# Fitting a minibinder to a loop of an NlpC/P60 domain

A valine in a glycine-rich loop marks the site, its greasy side chain flanked by backbone that is available for hydrogen bonding. The target is an NlpC/P60 domain-containing protein from Pseudomonadota, possibly a single domain of it, and its partner is a 66-residue minibinder. All structures and binding effects here come from computation rather than experiment.

Target sequence: MATASPNSITTSTAITWLMSSPNLSTPSMAQTNKIIELARECLGTPFVHQGRICGVAMDCAGVLVHVLKGLNLPYNDQKGYPCRPYKGLLEKGLSEQPHLQEILLSELSAGDVVLFRIETAPRHLGIYTGENVIHAYKDTGRVIEQSFKPWTSQLKHVYRIVE

Starting binder: MNLRVREERKYKKGTKKYREAKKFILELAKEPSFENTEEGNALTVSRPLLLYIIGNGIITVREFEN

Folding the sequences together gives this model.
């Protein structure tokens, strides 16, 4: 459901200006809180490649899929990808999501999807909480929530979930 | 070697989570690769050391400490 537009005038005479009006892009506090709540439902889930089931198996994309599913938003879920995604594969997959919009790094906000570079390529993603990141990280073997600060230098892209 | 359980989750037959988990676990391995135990048929998954057990109307997800 869309929120109120600042440009709502009349329906009969304003067609042209409606075509030029920007869409809503700023997430509500309620949506942000729900995104983080959904991501936190996955905490402790074992890391298994291509896992998509909270409590049973998750990989890094699985947490995002869980969040989008919980928001009742359509998503494309590509399966069959390798354990170490080829350069550009995660970026391509995220760019194809109908409800993700790429955001400037400087505009990172709670509830955003963060894509990290590991070694030479973007390979890992998580959900930013404003202080922490929630992610299914292979090295710890499970979905964890940890401080975002150590990951700052590896941040490559930010995506915002938009309705 | 002593294996300490870090975390364990159980899902009962008849729930959506059980159905989804069963489908995933069976796709991960063929039936003959399961090991029979008193708790049911178990599949060991490395990294982390992880056991999926299907039996007695329950799916158990058991994670061990390293």
């Amino acid at each position: 459901m869309a929120t109120a537009s600042p440009n709502s005038i009349t329906t009969s005479t304003a067609i042209t200006w409606l075509m030029s009006s920007p869409n809503l892009s700023t997430p509500s506090m309620a949506q942000t809180n729900k995104i983080i709540e959904l991501a936190r439902e996955c905490l402790g889930t074992p890391f298994v490649h291509q896992g998509r089931i909270c409590g049973v198996a998750m990989d890094c994309a699985g947490v995002l899929v869980h969040v989008l599913k919980g928001l009742n938003l359509p998503y494309n879920d590509q399966k069959g990808y390798p354990c170490r995604p080829y350069k550009g594969l995660l970026e391509k997959g995220l760019s194809e999501q109908p409800h993700l919009q790429e955001i400037l790094l400087s505009e990172l906000s709670a509830g955003d999807v963060v894509l990290f570079r590991i070694e030479t390529a973007p390979r890992h993603l998580g959900i930013y909480t404003g202080e922490n990141v929630i992610h299914a990280y292979k090295d710890t073997g499970r979905v964890i929530e940890q401080s975002f600060k150590p990951w700052t230098s590896q941040l490559k892209h930010v995506y915002r979930i938009v309705e | 070697m002593n294996l300490r359980v870090r975390e364990e989750r159980k899902y009962k037959k008849g729930t959506k989570k059980y159905r989804e988990a069963k489908k995933f676990i069976l796709e991960l391995a063929k039936e003959p690769s399961f090991e029979n135990t008193e708790e049911g048929n178990a599949l060991t998954v490395s990294r982390p050391l992880l056991l999926y057990i299907i039996g007695n109307g329950i799916i158990t997800v058991r994670e061990f400490e390293n």

At the start, the binder's Tyr11, Ala21, Tyr52 and Val61 surround that valine, the target's Val56. Binder Phe24 lies across the same loop, and binder Leu50 rests on target Pro46. On a nearby target strand, Arg142 meets the binder's Arg6 and Glu63.

## Round 1: tyrosine in place of Lys17, aspartate in place of Ala21

After these edits to its first helix, the binder is predicted to bind far more loosely. Lys17 had touched target Ile53 and hydrogen-bonded to the backbone of target Cys54, while Ala21 sat against target Val56. The variant has no reliable modelled pose. A carboxylate beside valine is plausibly costly, but the bulky tyrosine could also be responsible. The starting design stays.

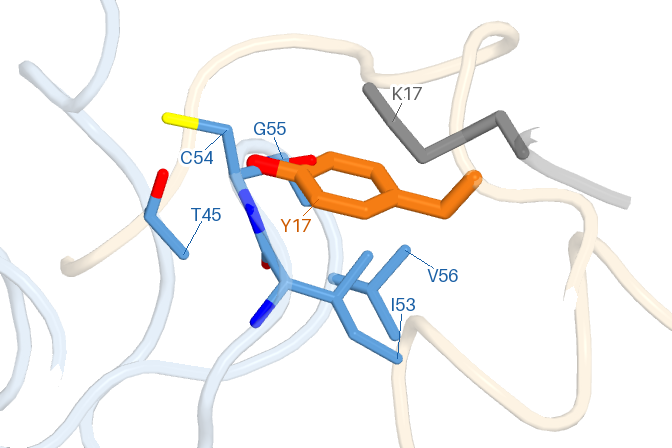
Tyrosine (orange) in place of Lys17 (gray), laid onto the earlier pose, with target Ile53, Cys54 and Val56 in blue. Here and below, any dashes link polar atoms that lie close in one sampled model; the text follows the consensus of the predictions, so the two can differ.

## Round 2: isoleucine in place of Lys17, phenylalanine in place of Arg47

Our calculations indicate that this pair favors complex formation. Ile17 gives up the hydrogen bond to target Cys54 but touches both Ile53 and Val56, suitably nonpolar partners. In the binder's third strand, Arg47 had only grazed target Phe47, and its replacement only grazes target Lys138. Neither edit can be credited alone, and both carry forward.

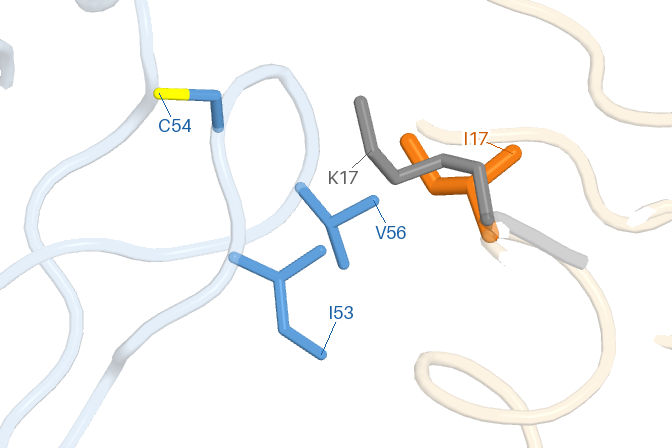
Isoleucine in place of Lys17, with target Ile53, Cys54 and Val56.

## Round 3: tyrosine in place of Arg9, leucine in place of Val61

For binding to the target, these edits are predicted to be highly detrimental. Arg9, in the first strand, had hydrogen-bonded to the target's Gly44 backbone and touched its Gly55. Val61, in the fifth strand, had met target Val56. The variant cannot be placed with confidence, so the cause is unresolved. Both edits are dropped.

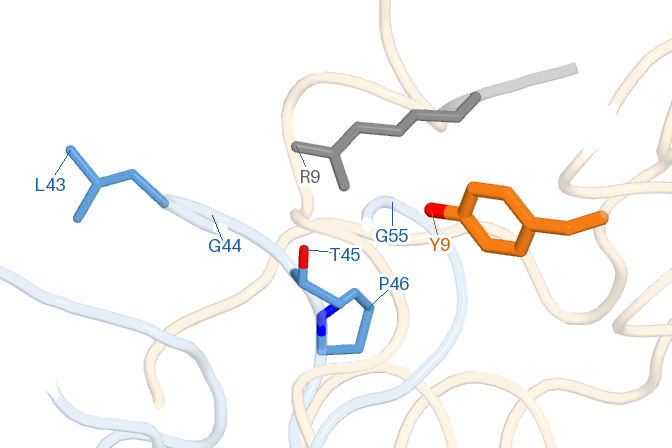
Tyrosine in place of Arg9, laid onto the earlier pose, with target Gly44 and Gly55.

## Round 4: phenylalanine in place of Tyr11

This first-strand edit, which removes only a hydroxyl, is predicted to strengthen binding. The ring still lies against target Gly55 and Val56, although the hydrogen bond to the Gly55 backbone disappears. Elsewhere, binder Leu28 reaches target Val48 and binder Glu63 reaches target Pro46, while binder Pro48 leaves target Gly141. A wholly nonpolar ring may let the surfaces settle together better. Phe11 is kept.

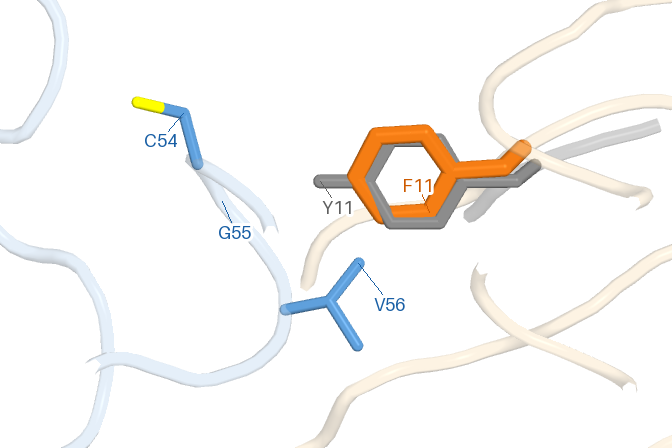
Phenylalanine in place of Tyr11, with target Gly55 and Val56.

## Round 5: lysine in place of Ile17, glutamine in place of Glu63

After these edits, the binder is expected to bind tighter. In the best design so far, Ile17 only brushes target Ile53 and Val56. The restored lysine lies against Ile53 and recovers its hydrogen bond to the target's Cys54 backbone. In the fifth strand, Gln63 stays on target Pro46 and trades a salt bridge with Arg142 for a hydrogen bond to the Gly44 backbone. Binder Glu20 loosens its contact with target Ile53.

The backbone bonds may together outweigh the salt bridge. Both edits carry forward.

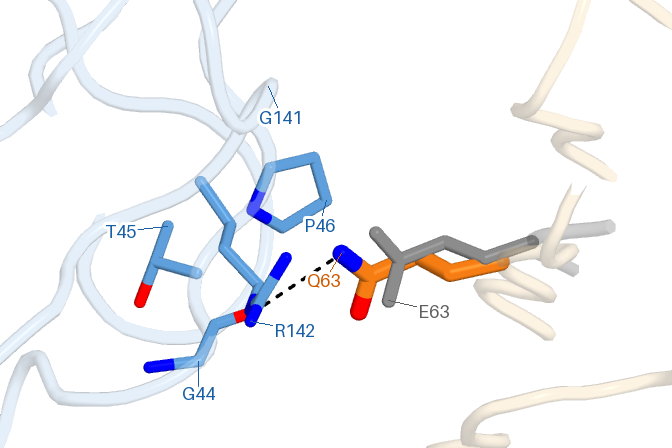
Glutamine in place of Glu63, with target Gly44, Pro46 and Arg142.

## Round 6: tryptophan in place of Arg6, leucine in place of Arg9

The calculations indicate that these first-strand edits strongly disfavor complex formation. Arg6 had leaned on target Arg142 despite their like charges, and Arg9 had hydrogen-bonded to the target backbone at Leu43 and Gly44. A leucine side chain cannot make such bonds, which may matter, but no dependable pose emerges to test the idea. Both arginines stay.

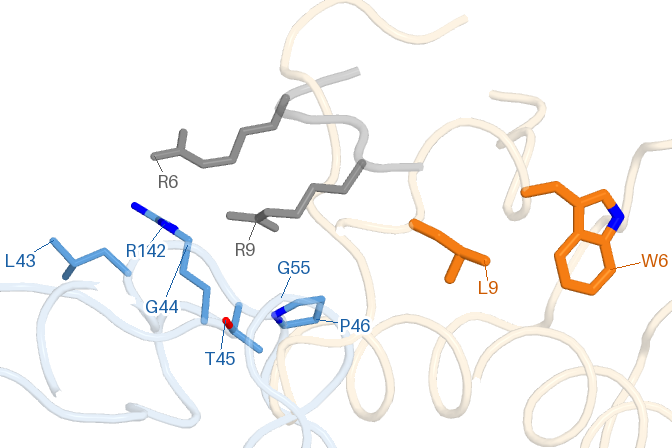
Tryptophan in place of Arg6 and leucine in place of Arg9, laid onto the earlier pose, with target Leu43, Gly44 and Arg142.

## Round 7: proline in place of Glu20, tyrosine in place of Phe24

For predicted binding, this pair in the first helix is severely detrimental. Glu20 had only skimmed target Ile53, whereas Phe24 had covered the target's Val48, Gln50, Gly51, Ile53 and Ala57. The variant's placement is uncertain. Proline may disrupt the helix, or the new hydroxyl may be buried without a partner. Neither edit is kept.

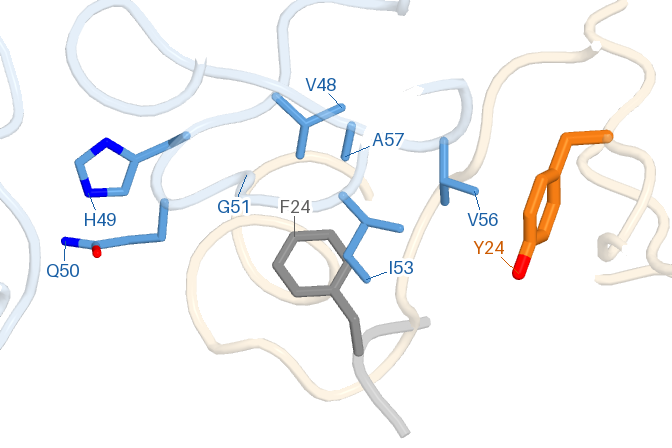
Tyrosine in place of Phe24, laid onto the earlier pose, with target Val48, Gly51, Ile53 and Ala57.

## Round 8: isoleucine in place of Leu50

This fourth-strand exchange of isomers is predicted to weaken binding greatly. Either side chain touches target Pro46. Meanwhile, binder Pro48 regains target Gly141 and binder Phe24 loses target Gln50. These small shifts do not explain so large a loss, though branching nearer the backbone may fit poorly here. Leu50 stays.

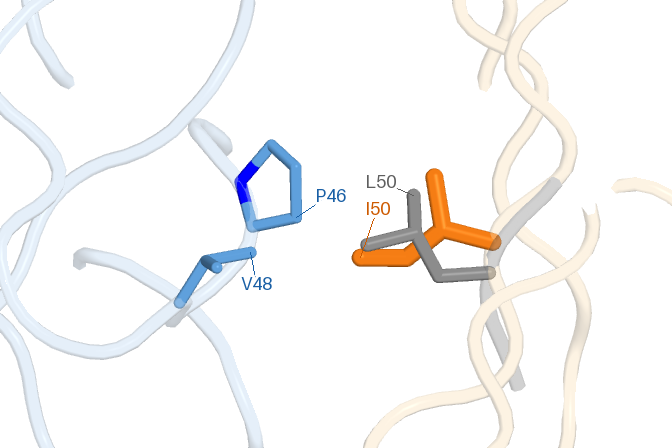
Isoleucine in place of Leu50, with target Pro46 and Val48.

## Round 9: tyrosine in place of Glu7, glutamate in place of Ile58

With these edits, the binder is predicted to bind more tightly. Glu7, in the first strand, had scarcely reached target Gly44. Tyr7 spreads over the target's Gly44, Thr45, Pro46 and Gly55, and hydrogen-bonds to the Gly55 backbone. Binder Arg6 gains a hydrogen bond to the target's Thr140 backbone, Gln63 moves its bond from target Gly44 to Gly141, and Arg9 leaves target Gly55.

Glycines expose backbone on which a flat ring can lie, so tyrosine is the likelier contributor. Binder position 58, in the fifth strand, makes no lasting contact either way, but its effect is not isolated. Both edits carry forward.

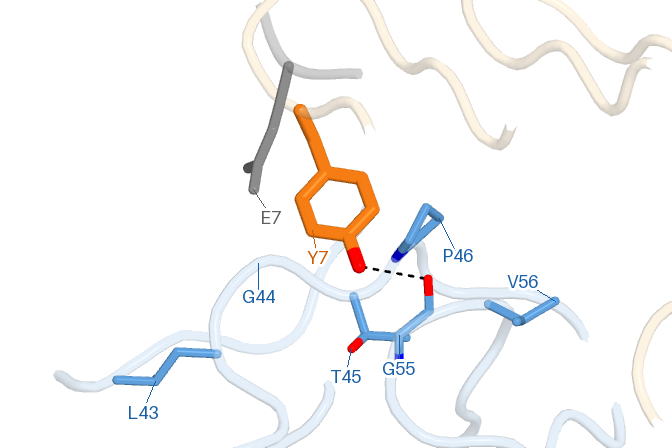
Tyrosine in place of Glu7, with target Gly44, Thr45, Pro46 and Gly55.

## Round 10: valine in place of Phe34, leucine in place of Val61

Our calculations indicate that this pair strongly disfavors complex formation. Position 34, in a binder loop, loses a faint contact with target Val48. Leu61 touches target Pro46 and Val56 as valine did, but Phe11 loses target Gly55, and Lys17 shifts from target Ile53 to Val56. The longer leucine may displace its neighbors, which would fit round 3, although neither round tests it alone. Both edits are dropped.

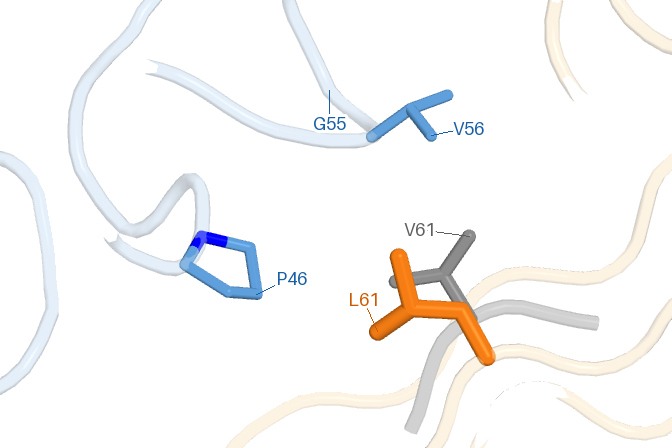
Leucine in place of Val61, with target Pro46, Gly55 and Val56.

## Round 11: histidine in place of Lys17, tyrosine in place of Phe34

For binding to the target, these edits are expected to be detrimental. His17 keeps lysine's contact with target Ile53 and its backbone bond to Cys54, and also rests against that cysteine. Tyr34 loses the light touch on target Val48, while binder Ile25 gains target Val56. The contacts offer no clear explanation. The best design so far is unchanged.

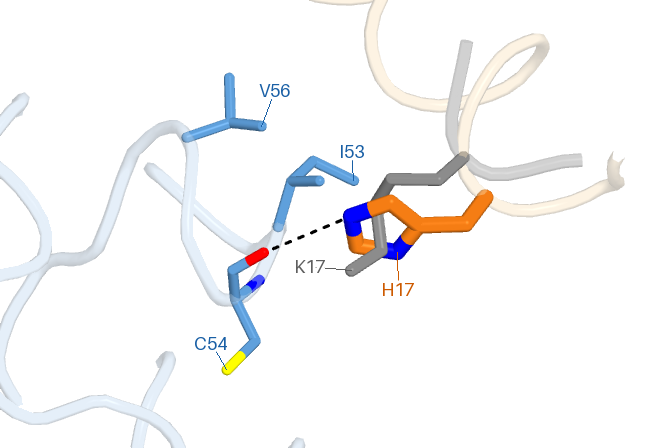
Histidine in place of Lys17, with target Ile53, Cys54 and Val56.

## Round 12: arginine in place of Tyr7, leucine in place of Phe11

Removing both rings from the first strand is predicted to weaken binding sharply. Arg7 replaces tyrosine's broad coverage and Gly55 bond with only a hydrogen bond to the target's Leu43 backbone. Leu11 holds target Val56 but loses Gly55. Among other shifts, binder Leu28 leaves target Val48 and binder Val61 leaves target Pro46. Lost aromatic surface is a reasonable explanation, though each ring's share is unknown. Both rings stay.

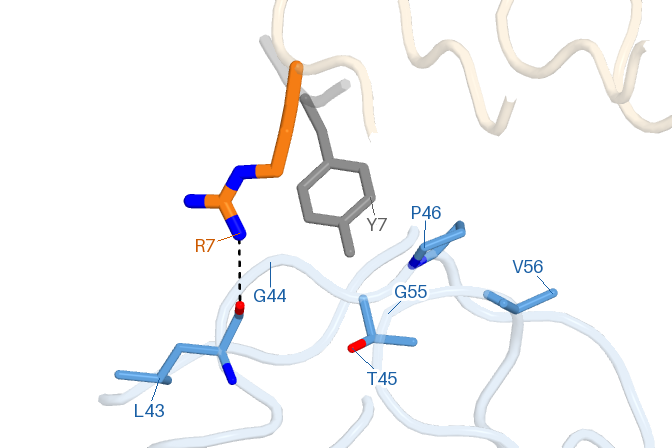
Arginine in place of Tyr7, with target Leu43, Gly44, Pro46 and Gly55.

## Round 13: phenylalanine in place of Tyr52, isoleucine in place of Val61

After these edits, the binder is expected to bind about as before. Phe52, in the fourth strand, loses tyrosine's hydrogen bond to the target's Val56 backbone, but still touches that residue and adds target Val48. Ile61 keeps valine's contacts with target Pro46 and Val56. The hydroxyl seems dispensable, unless the added nonpolar contact or the isoleucine compensates. Neither edit is adopted.

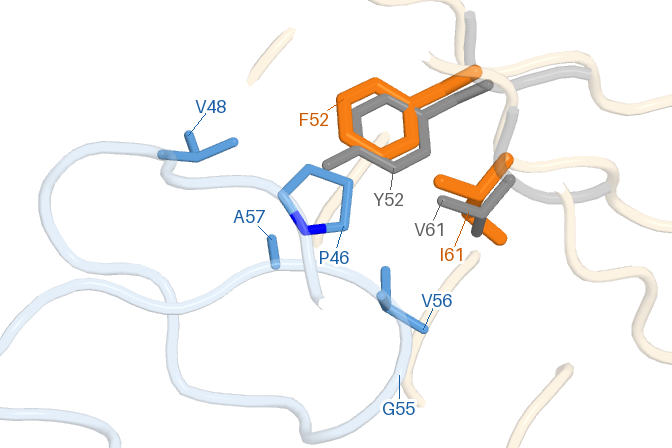
Phenylalanine in place of Tyr52 and isoleucine in place of Val61, with target Pro46, Val48 and Val56.

## Round 14: valine in place of Tyr52

The calculations indicate that this edit heavily disfavors complex formation. Tyrosine had both touched and hydrogen-bonded to target Val56, whereas the short valine makes no persistent contact. Binder Ala21 also loses target Val56, and Phe24 loses target Val48. Read beside round 13, this suggests that the ring's reach matters more than its hydroxyl. Tyr52 stays.

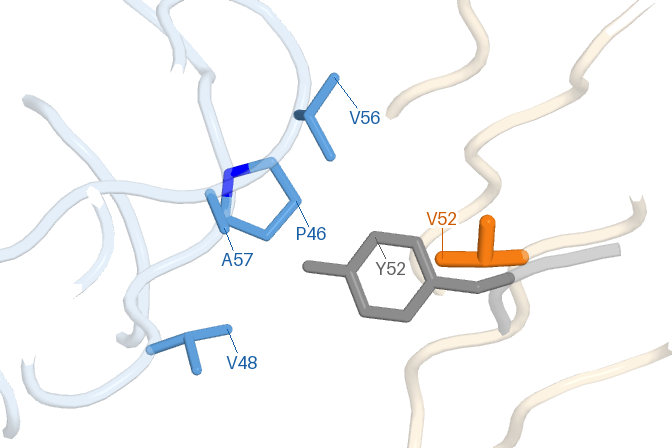
Valine in place of Tyr52, with target Val48, Val56 and Ala57.

## Round 15: alanine in place of Val61

For modelled binding, this edit is very detrimental. Valine had bridged target Pro46 and Val56, but alanine merely grazes target Gly55, probably leaving a gap. Alongside the leucine and isoleucine variants, this suggests a need for bulk that branches close to the backbone. Val61 stays.

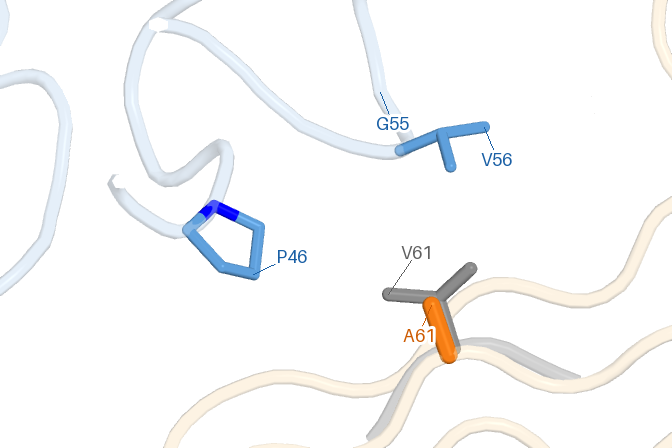
Alanine in place of Val61, with target Pro46, Gly55 and Val56.

## Round 16: glutamate in place of Leu26, arginine in place of Gln63

These charge-adding edits in the binder are predicted to leave binding about as it is. Position 26, in the first helix, has no regular target contact in either form. Arg63 keeps target Pro46, moves the backbone bond from Gly141 to Gly44, and meets target Arg142. Binder Arg6 in turn loses both Arg142 and its bond to target Thr140. One arginine apparently takes over from another beside the same positive charge. Neither edit is adopted.

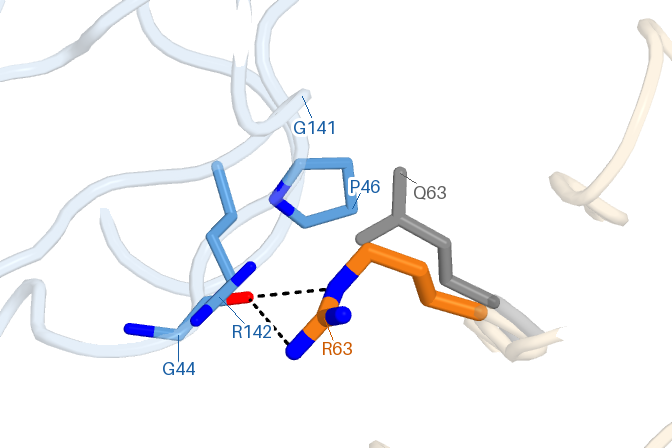
Arginine in place of Gln63, with target Gly44, Pro46, Gly141 and Arg142.

## The resulting design

The best design overall comes from round 9 and is predicted to bind far better than the start, with a confidently modelled interface. Its new residues are Tyr7, Phe11, Phe47, Glu58 and Gln63.

Final binder: MNLRVRYERKFKKGTKKYREAKKFILELAKEPSFENTEEGNALTVSFPLLLYIIGNGEITVRQFEN

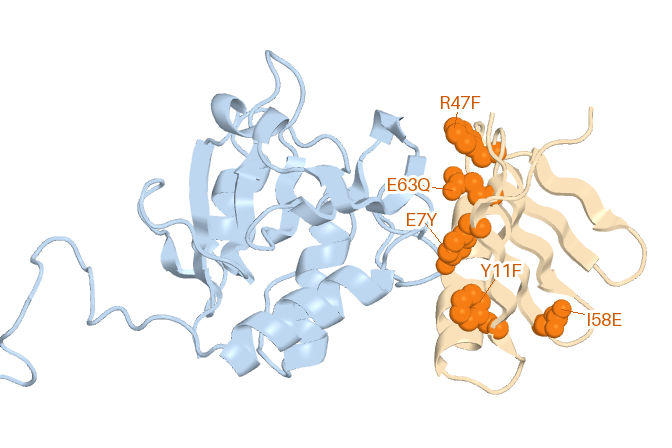
The whole final complex, with the target pale blue, the binder pale orange and the side chains that differ from the start as orange spheres.

## What this target wants from a binder

The predictions favor a closely fitted, largely nonpolar surface around the target's Val56 and Pro46, with rings against the loop's glycines. On the binder, that means tyrosine at 7, phenylalanine at 11 and 24, an aromatic ring at 52, leucine at 50, and valine or perhaps isoleucine at 61. Ala21 and Leu28 complete the surface.

Around it, the favored polar side chains mostly bond to target backbone: Lys17 to Cys54, Arg6 to Thr140, and Gln63 to Gly141. A salt bridge to target Arg142 appears unnecessary.

The clearest things to avoid in the binder, each predicted to be very costly alone, are isoleucine at 50, valine at 52 and alanine at 61. Paired edits also argue, less directly, against leucine at 61, aspartate at 21, proline at 20, tyrosine at 24, replacing Arg9, and removing the rings at 7 and 11.